Q: How does a small protein grip a site where tryptophan, tyrosine and histidine rings lie among charged side chains? It has to cover the rings without burying charges unpaired. The target is the phytocyanin domain of Arabidopsis thaliana early nodulin-like protein 7: RDFKVGDEFGWRVPLQNDSAVYSHWASSNRFHIGDSLSFVYDKDSVMEVDKWGFYHCNGSDPITAFDNGNSTFDLDRPGLFYFISGSNQHCTSGQRLIVEVMH

The starting minibinder, 78 residues long, is: QLAKGLTVEPMSDSNFEEPFKVTFNGIQYDVFRMHGMSEYEIVPSDKKEAGRELSEEEIAIIVAAVRAVAERHRAAQQ

Modelled complex:
């Protein structure tokens, strides 16, 4: 299944009163191997990073990075995947996502 | 009681709820809750320690200590 991250809200800086929008979105879905995530955004980016990079909003050594406005990541293994906006300001404002893929 | 070689100090970090800096067996960790989540995450403070893994027992010790300090801080803010 292909999931649009954030549904109709998309991938952007969270609203001030909803800084946990991506955590809530992730917790309301179940992800399995073979699923994919689509990030839809304007004038922004998305990076897959390791755990350290996620918590520190550090995109200097990303696993994968896109800035093309509509980016798809394949969930090809179980466990945790970490995503951030490549903008440090956007990431620290809550534009980041953890996804757990089931065995 | 906190285990020997374990310290827990509040830190200022607007990215997370109730962030703490924890020293455990000589290694410093940042311990956080994601906004809206109840579980704590433990991440080495220094990038050179990023590959350091904690056993389930070590994680439980750190989390228990952090939860105790966090409860005291929440109570003090009433």

A: That design has no reliably predicted placement on the target. All structures and outcomes here are computed, with no measured affinity behind them. Each variant is compared with its parent, the best design so far.

Q: What does Val43→Tyr do in the binder's fourth strand?

A: Val43 has no assignable contacts, and computed binding goes down. The variant also lacks a dependable pose, leaving the loss unexplained.

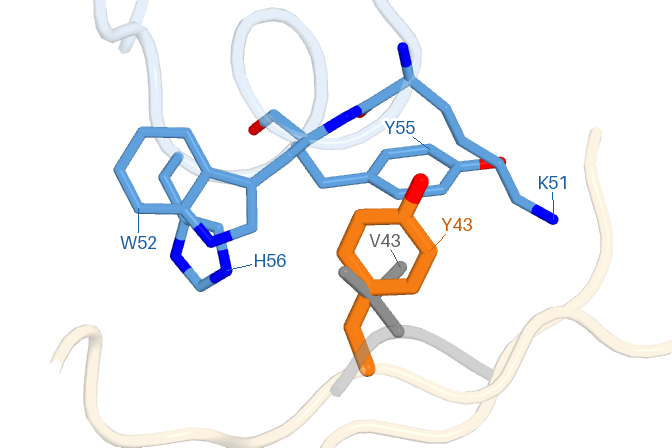
Val43→Tyr with target Lys51, Trp52, Tyr55 and His56; close-ups show the old side chain gray, the new one orange and target residues blue. Here and below, any dashes link polar atoms that lie close in one sampled model; the text counts only contacts that most of the models share.

Q: And the binder loop substitutions Phe16→Tyr and His35→Tyr together?

A: Neither original residue has a known partner. Predicted binding stays about level and the placement remains uncertain, so the parent stands.

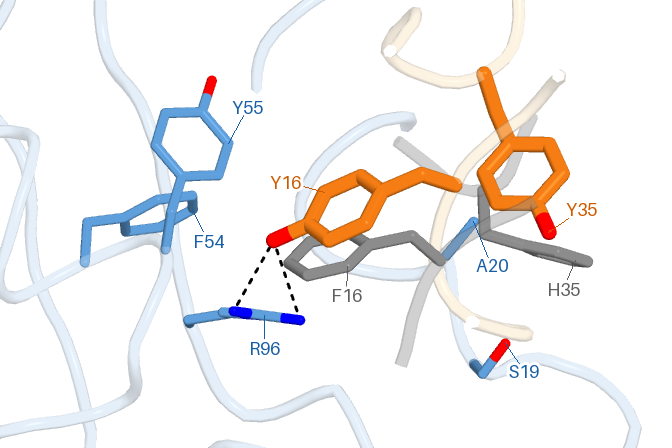
Phe16→Tyr and His35→Tyr with target Ser19, Ala20, Phe54, Tyr55 and Arg96.

Q: What about Lys47→Ile, in another binder loop?

A: The lysine's contacts are likewise undefined. Trading its charge for a hydrophobic branch leaves computed binding essentially unchanged, with no settled pose, and Lys47 stays.

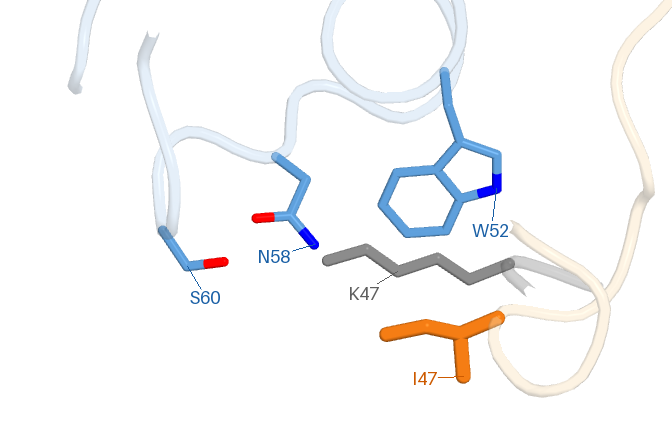
Lys47→Ile with target Trp52, Asn58 and Ser60.

Q: How do Lys21→Arg in the binder's second strand and Ser45→Thr in a loop fare?

A: Neither has defined contacts beforehand. The pair brings a predicted gain and becomes the parent. A pose now emerges, with binder Thr45 grazing target Trp52 and His56, while Arg21 finds no lasting partner. Threonine's branch may steady the loop, but this variant cannot separate the two substitutions.

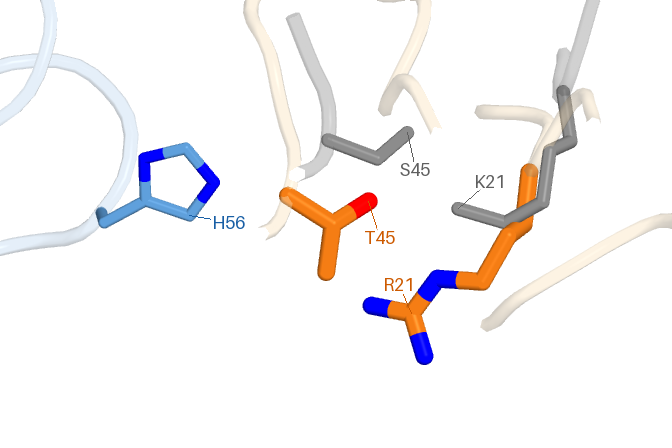
Ser45→Thr and Lys21→Arg with target His56.

Q: What follows from Asp30→Gln, in the binder's third strand, with Thr45→Val?

A: Asp30 hydrogen-bonds to target His56, and Thr45 brushes that histidine and Trp52. The result is a predicted loss. Val45 keeps the light contacts, but Gln30 only skims His56. Losing the aspartate's bond may be the cost, even though the backbone of binder Pro44 now bonds to that histidine.

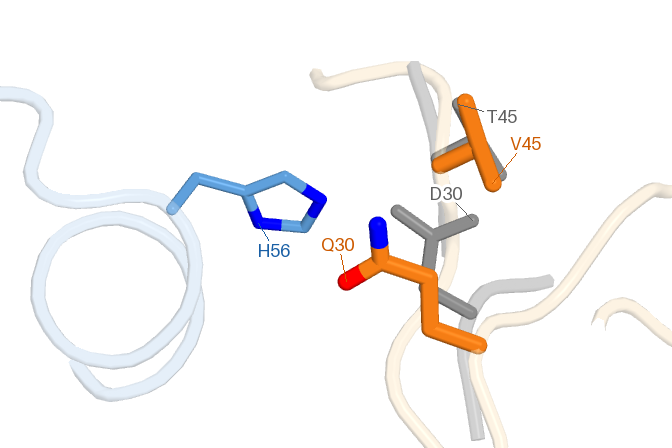
Thr45→Val and Asp30→Gln with target His56.

Q: And Thr45→Ser alone, restoring the binder's original residue?

A: Thr45 lies lightly against target Trp52 and His56. With serine, computed binding goes down. Those faint contacts persist, and new ones appear elsewhere, including binder Met34 against target Ile98. Threonine's methyl group therefore seems useful, perhaps for shaping the loop.

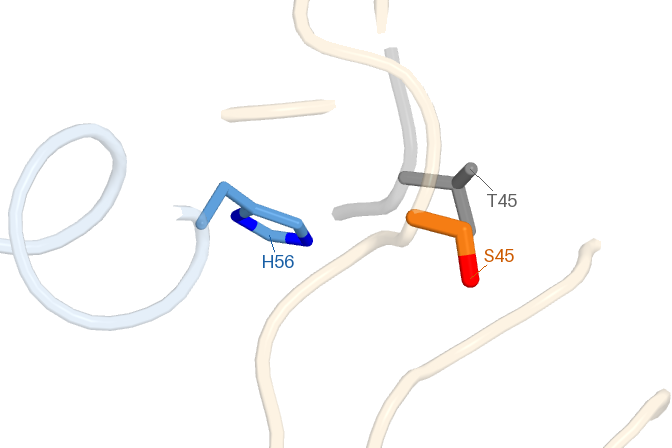
Thr45→Ser with target His56.

Q: What about prolines in the binder's loops, Ala3→Pro and Asn15→Pro?

A: Ala3 has no persistent contact. Asn15 hydrogen-bonds to the target's Thr92 backbone and to Arg96, which it also rests against. Predicted binding holds steady, and the parent stays. Pro3 remains unengaged, while Pro15 leans on Thr92 and bonds to Arg96 through its backbone, possibly compensating for the missing amide.

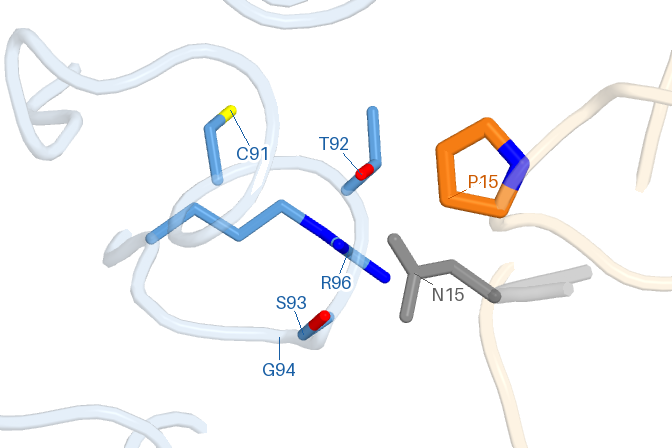
Asn15→Pro with target Cys91, Thr92, Ser93, Gly94 and Arg96.

Q: How does the binder take Ser14→Gln with Ile42→Tyr?

A: Loop residue Ser14 hydrogen-bonds to the target's Thr92 backbone, and Ile42, in the fourth strand, just reaches target Lys51. This variant shows a predicted loss. No reliable pose survives; either larger side chain might disturb the fit.

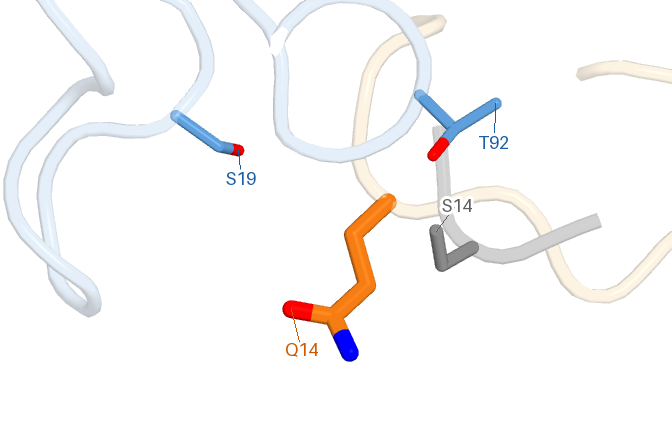
Ser14→Gln with target Ser19 and Thr92.

Q: What does Phe16→Val do?

A: The binder's ring lies against target Tyr55 and Arg96. Computed binding goes down sharply, and the placement becomes uncertain. Valine's short, branched side chain may suit this loop poorly, though there are no new contacts to confirm that.

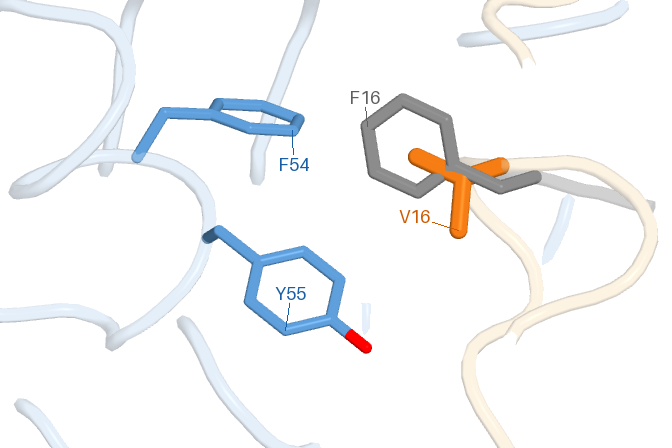
Phe16→Val, with the old binder laid onto the new pose, beside target Phe54 and Tyr55.

Q: And Asn15→Gln with Val43→Asp?

A: Binder Asn15 bonds to target Thr92 and Arg96, while Val43 nestles against target Trp52, Tyr55 and His56. A large predicted loss follows, without a trustworthy pose. Burying a carboxylate among those rings is plausibly costly, but the longer amide could contribute too.

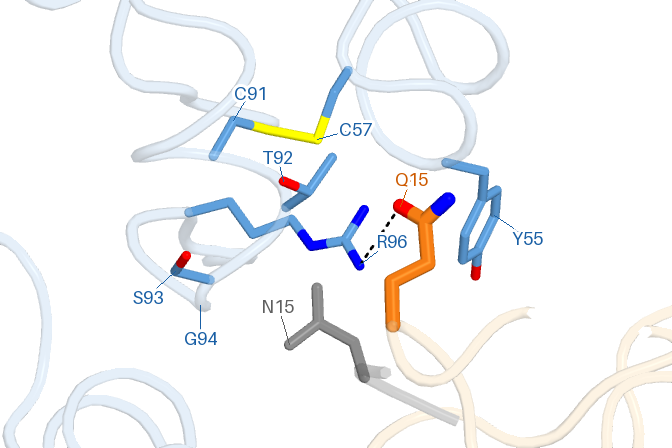
Asn15→Gln with target residues including Tyr55, Thr92 and Arg96.

Q: What about Asn15→Glu with Phe32→His?

A: Asn15 has those same bonds, and Phe32, in the binder's third strand, rests on target Tyr55. Computed binding goes far down, and the pose is again unresolved. Glutamate cannot donate hydrogen bonds as asparagine does, and histidine is more polar than phenylalanine; either could matter.

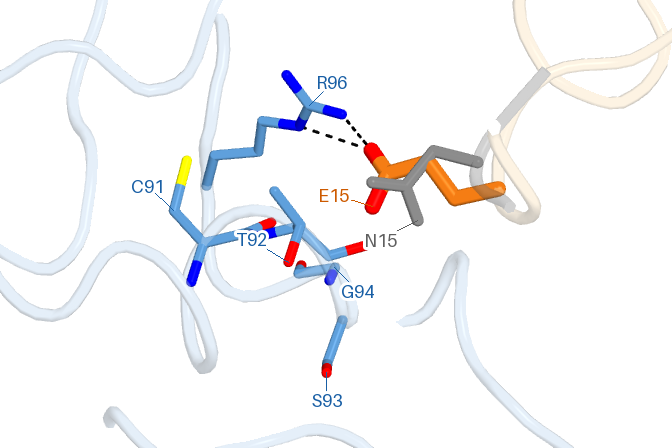
Asn15→Glu with target Cys91, Thr92, Ser93, Gly94 and Arg96.

Q: How does Ile42→Gln fare by itself?

A: Binder Ile42 makes only glancing contact with target Lys51. The substitution gives a predicted loss. Gln42 bonds to Lys51 through its backbone, but binder Glu41 loses its salt bridge to that lysine and its contact with target Tyr55. Binder Asp30 also switches its hydrogen bond from target His56 to Tyr55. The rearrangement apparently costs more than it returns.

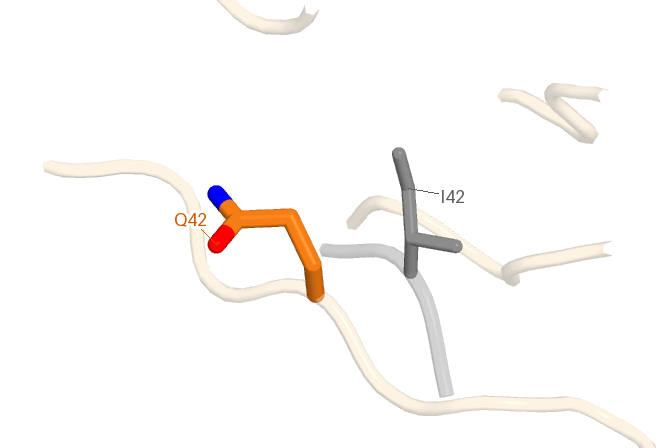
Ile42→Gln, with no target residue near enough to draw.

Q: And Phe16→Ser with Glu56→Asp, in the binder's first helix?

A: Phe16 sits against target Tyr55 and Arg96, while binder Glu56 has no stable partner. Computed binding goes up, making this the parent. Neither new residue engages the target consistently, so the contacts don't explain the gain or apportion it. The ring at 16 is evidently dispensable here, suggesting that valine's trouble involves its own shape or chemistry.

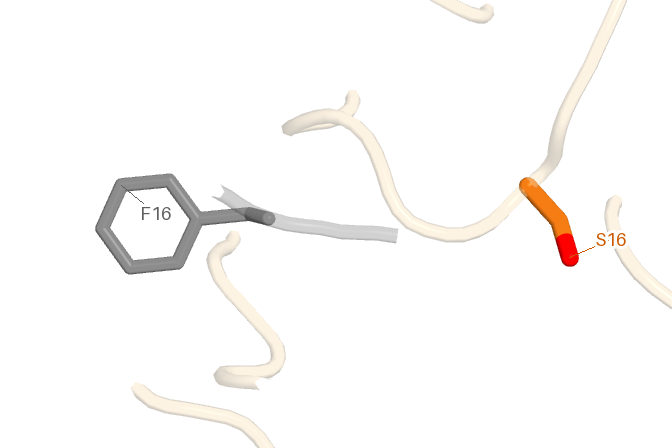
Phe16→Ser, with the old binder laid onto the new pose and no target residue near enough to draw.

Q: What does Asp30→Thr do?

A: Binder Asp30 still hydrogen-bonds to target His56. Replacing it produces a predicted loss. Thr30 hardly reaches the histidine, and the pose shifts: binder Met34 leaves target Tyr55, and binder Val43 leaves His56. New interactions, including a salt bridge from binder Glu17 to target Arg96, seem insufficient to compensate. The aspartate probably helps position the binder over the rings.

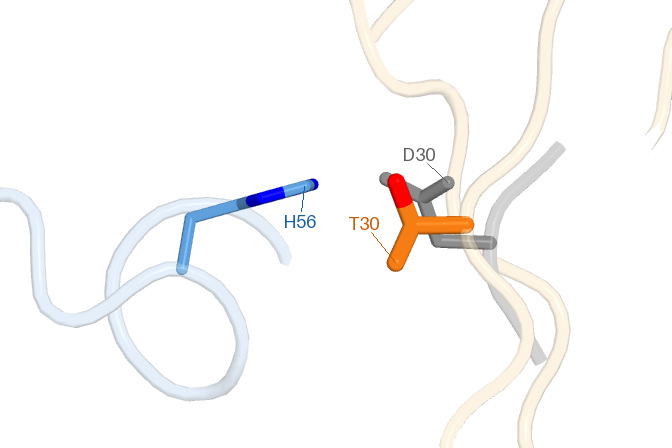
Asp30→Thr with target His56.

Q: What about Ala50→Lys, in a binder loop?

A: Ala50 touches target Trp52. There is a slight predicted gain, and the substitution is kept. Lys50 maintains that contact and adds a salt bridge to target Asp50. Lysine likely fits because its hydrocarbon stem can lie along the ring while its charged tip reaches the acid.

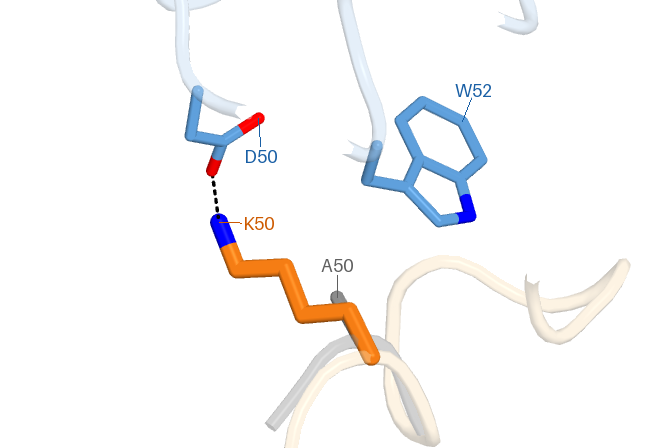
Ala50→Lys with target Asp50 and Trp52.

Q: Which design comes out best overall?

A: The one carrying Phe16→Ser, Lys21→Arg, Ser45→Thr, Ala50→Lys and Glu56→Asp. It shows a large predicted gain over the start, with moderate confidence in the modelled interface. Its sequence is: QLAKGLTVEPMSDSNSEEPFRVTFNGIQYDVFRMHGMSEYEIVPTDKKEKGRELSDEEIAIIVAAVRAVAERHRAAQQ

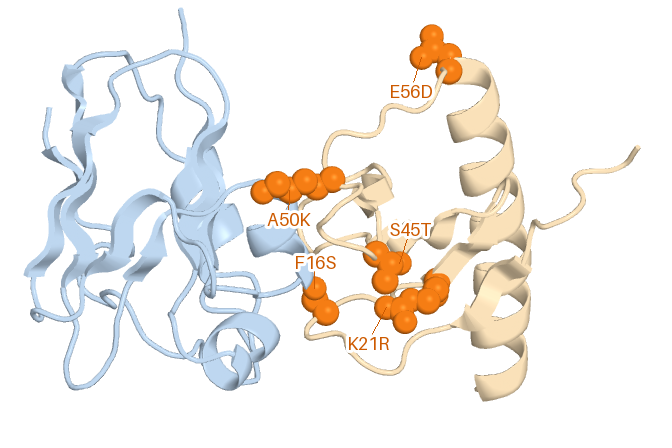
The final complex, with the target pale blue, the binder pale orange and side chains that differ from the start as orange spheres.

Q: So what does this target want from a binder?

A: The predictions favor nonpolar cover for its rings, with polar partners around them. Binder Val43 meets target Trp52, Tyr55 and His56. Binder Phe32 and Met34 also cover Tyr55, with the methionine reaching target Arg96. Binder Lys47 and Lys50 lie against Trp52, which hydrogen-bonds to the binder's Pro44 backbone.

Around that core, they favor aspartate at binder position 30 for target His56, glutamate at 41 for target Lys51 and, modestly, lysine at 50 for target Asp50. Threonine is preferred to serine at binder position 45, despite its light contact.

They disfavor valine at binder position 16, threonine at 30 and glutamine at 42. Tyrosine at 43 loses ground in the starting design, while the cautions against aspartate there and histidine at 32 rest on paired substitutions. New contacts alone are no guide: every variant that trades binder Asp30's bond with target His56 for other interactions shows a predicted loss.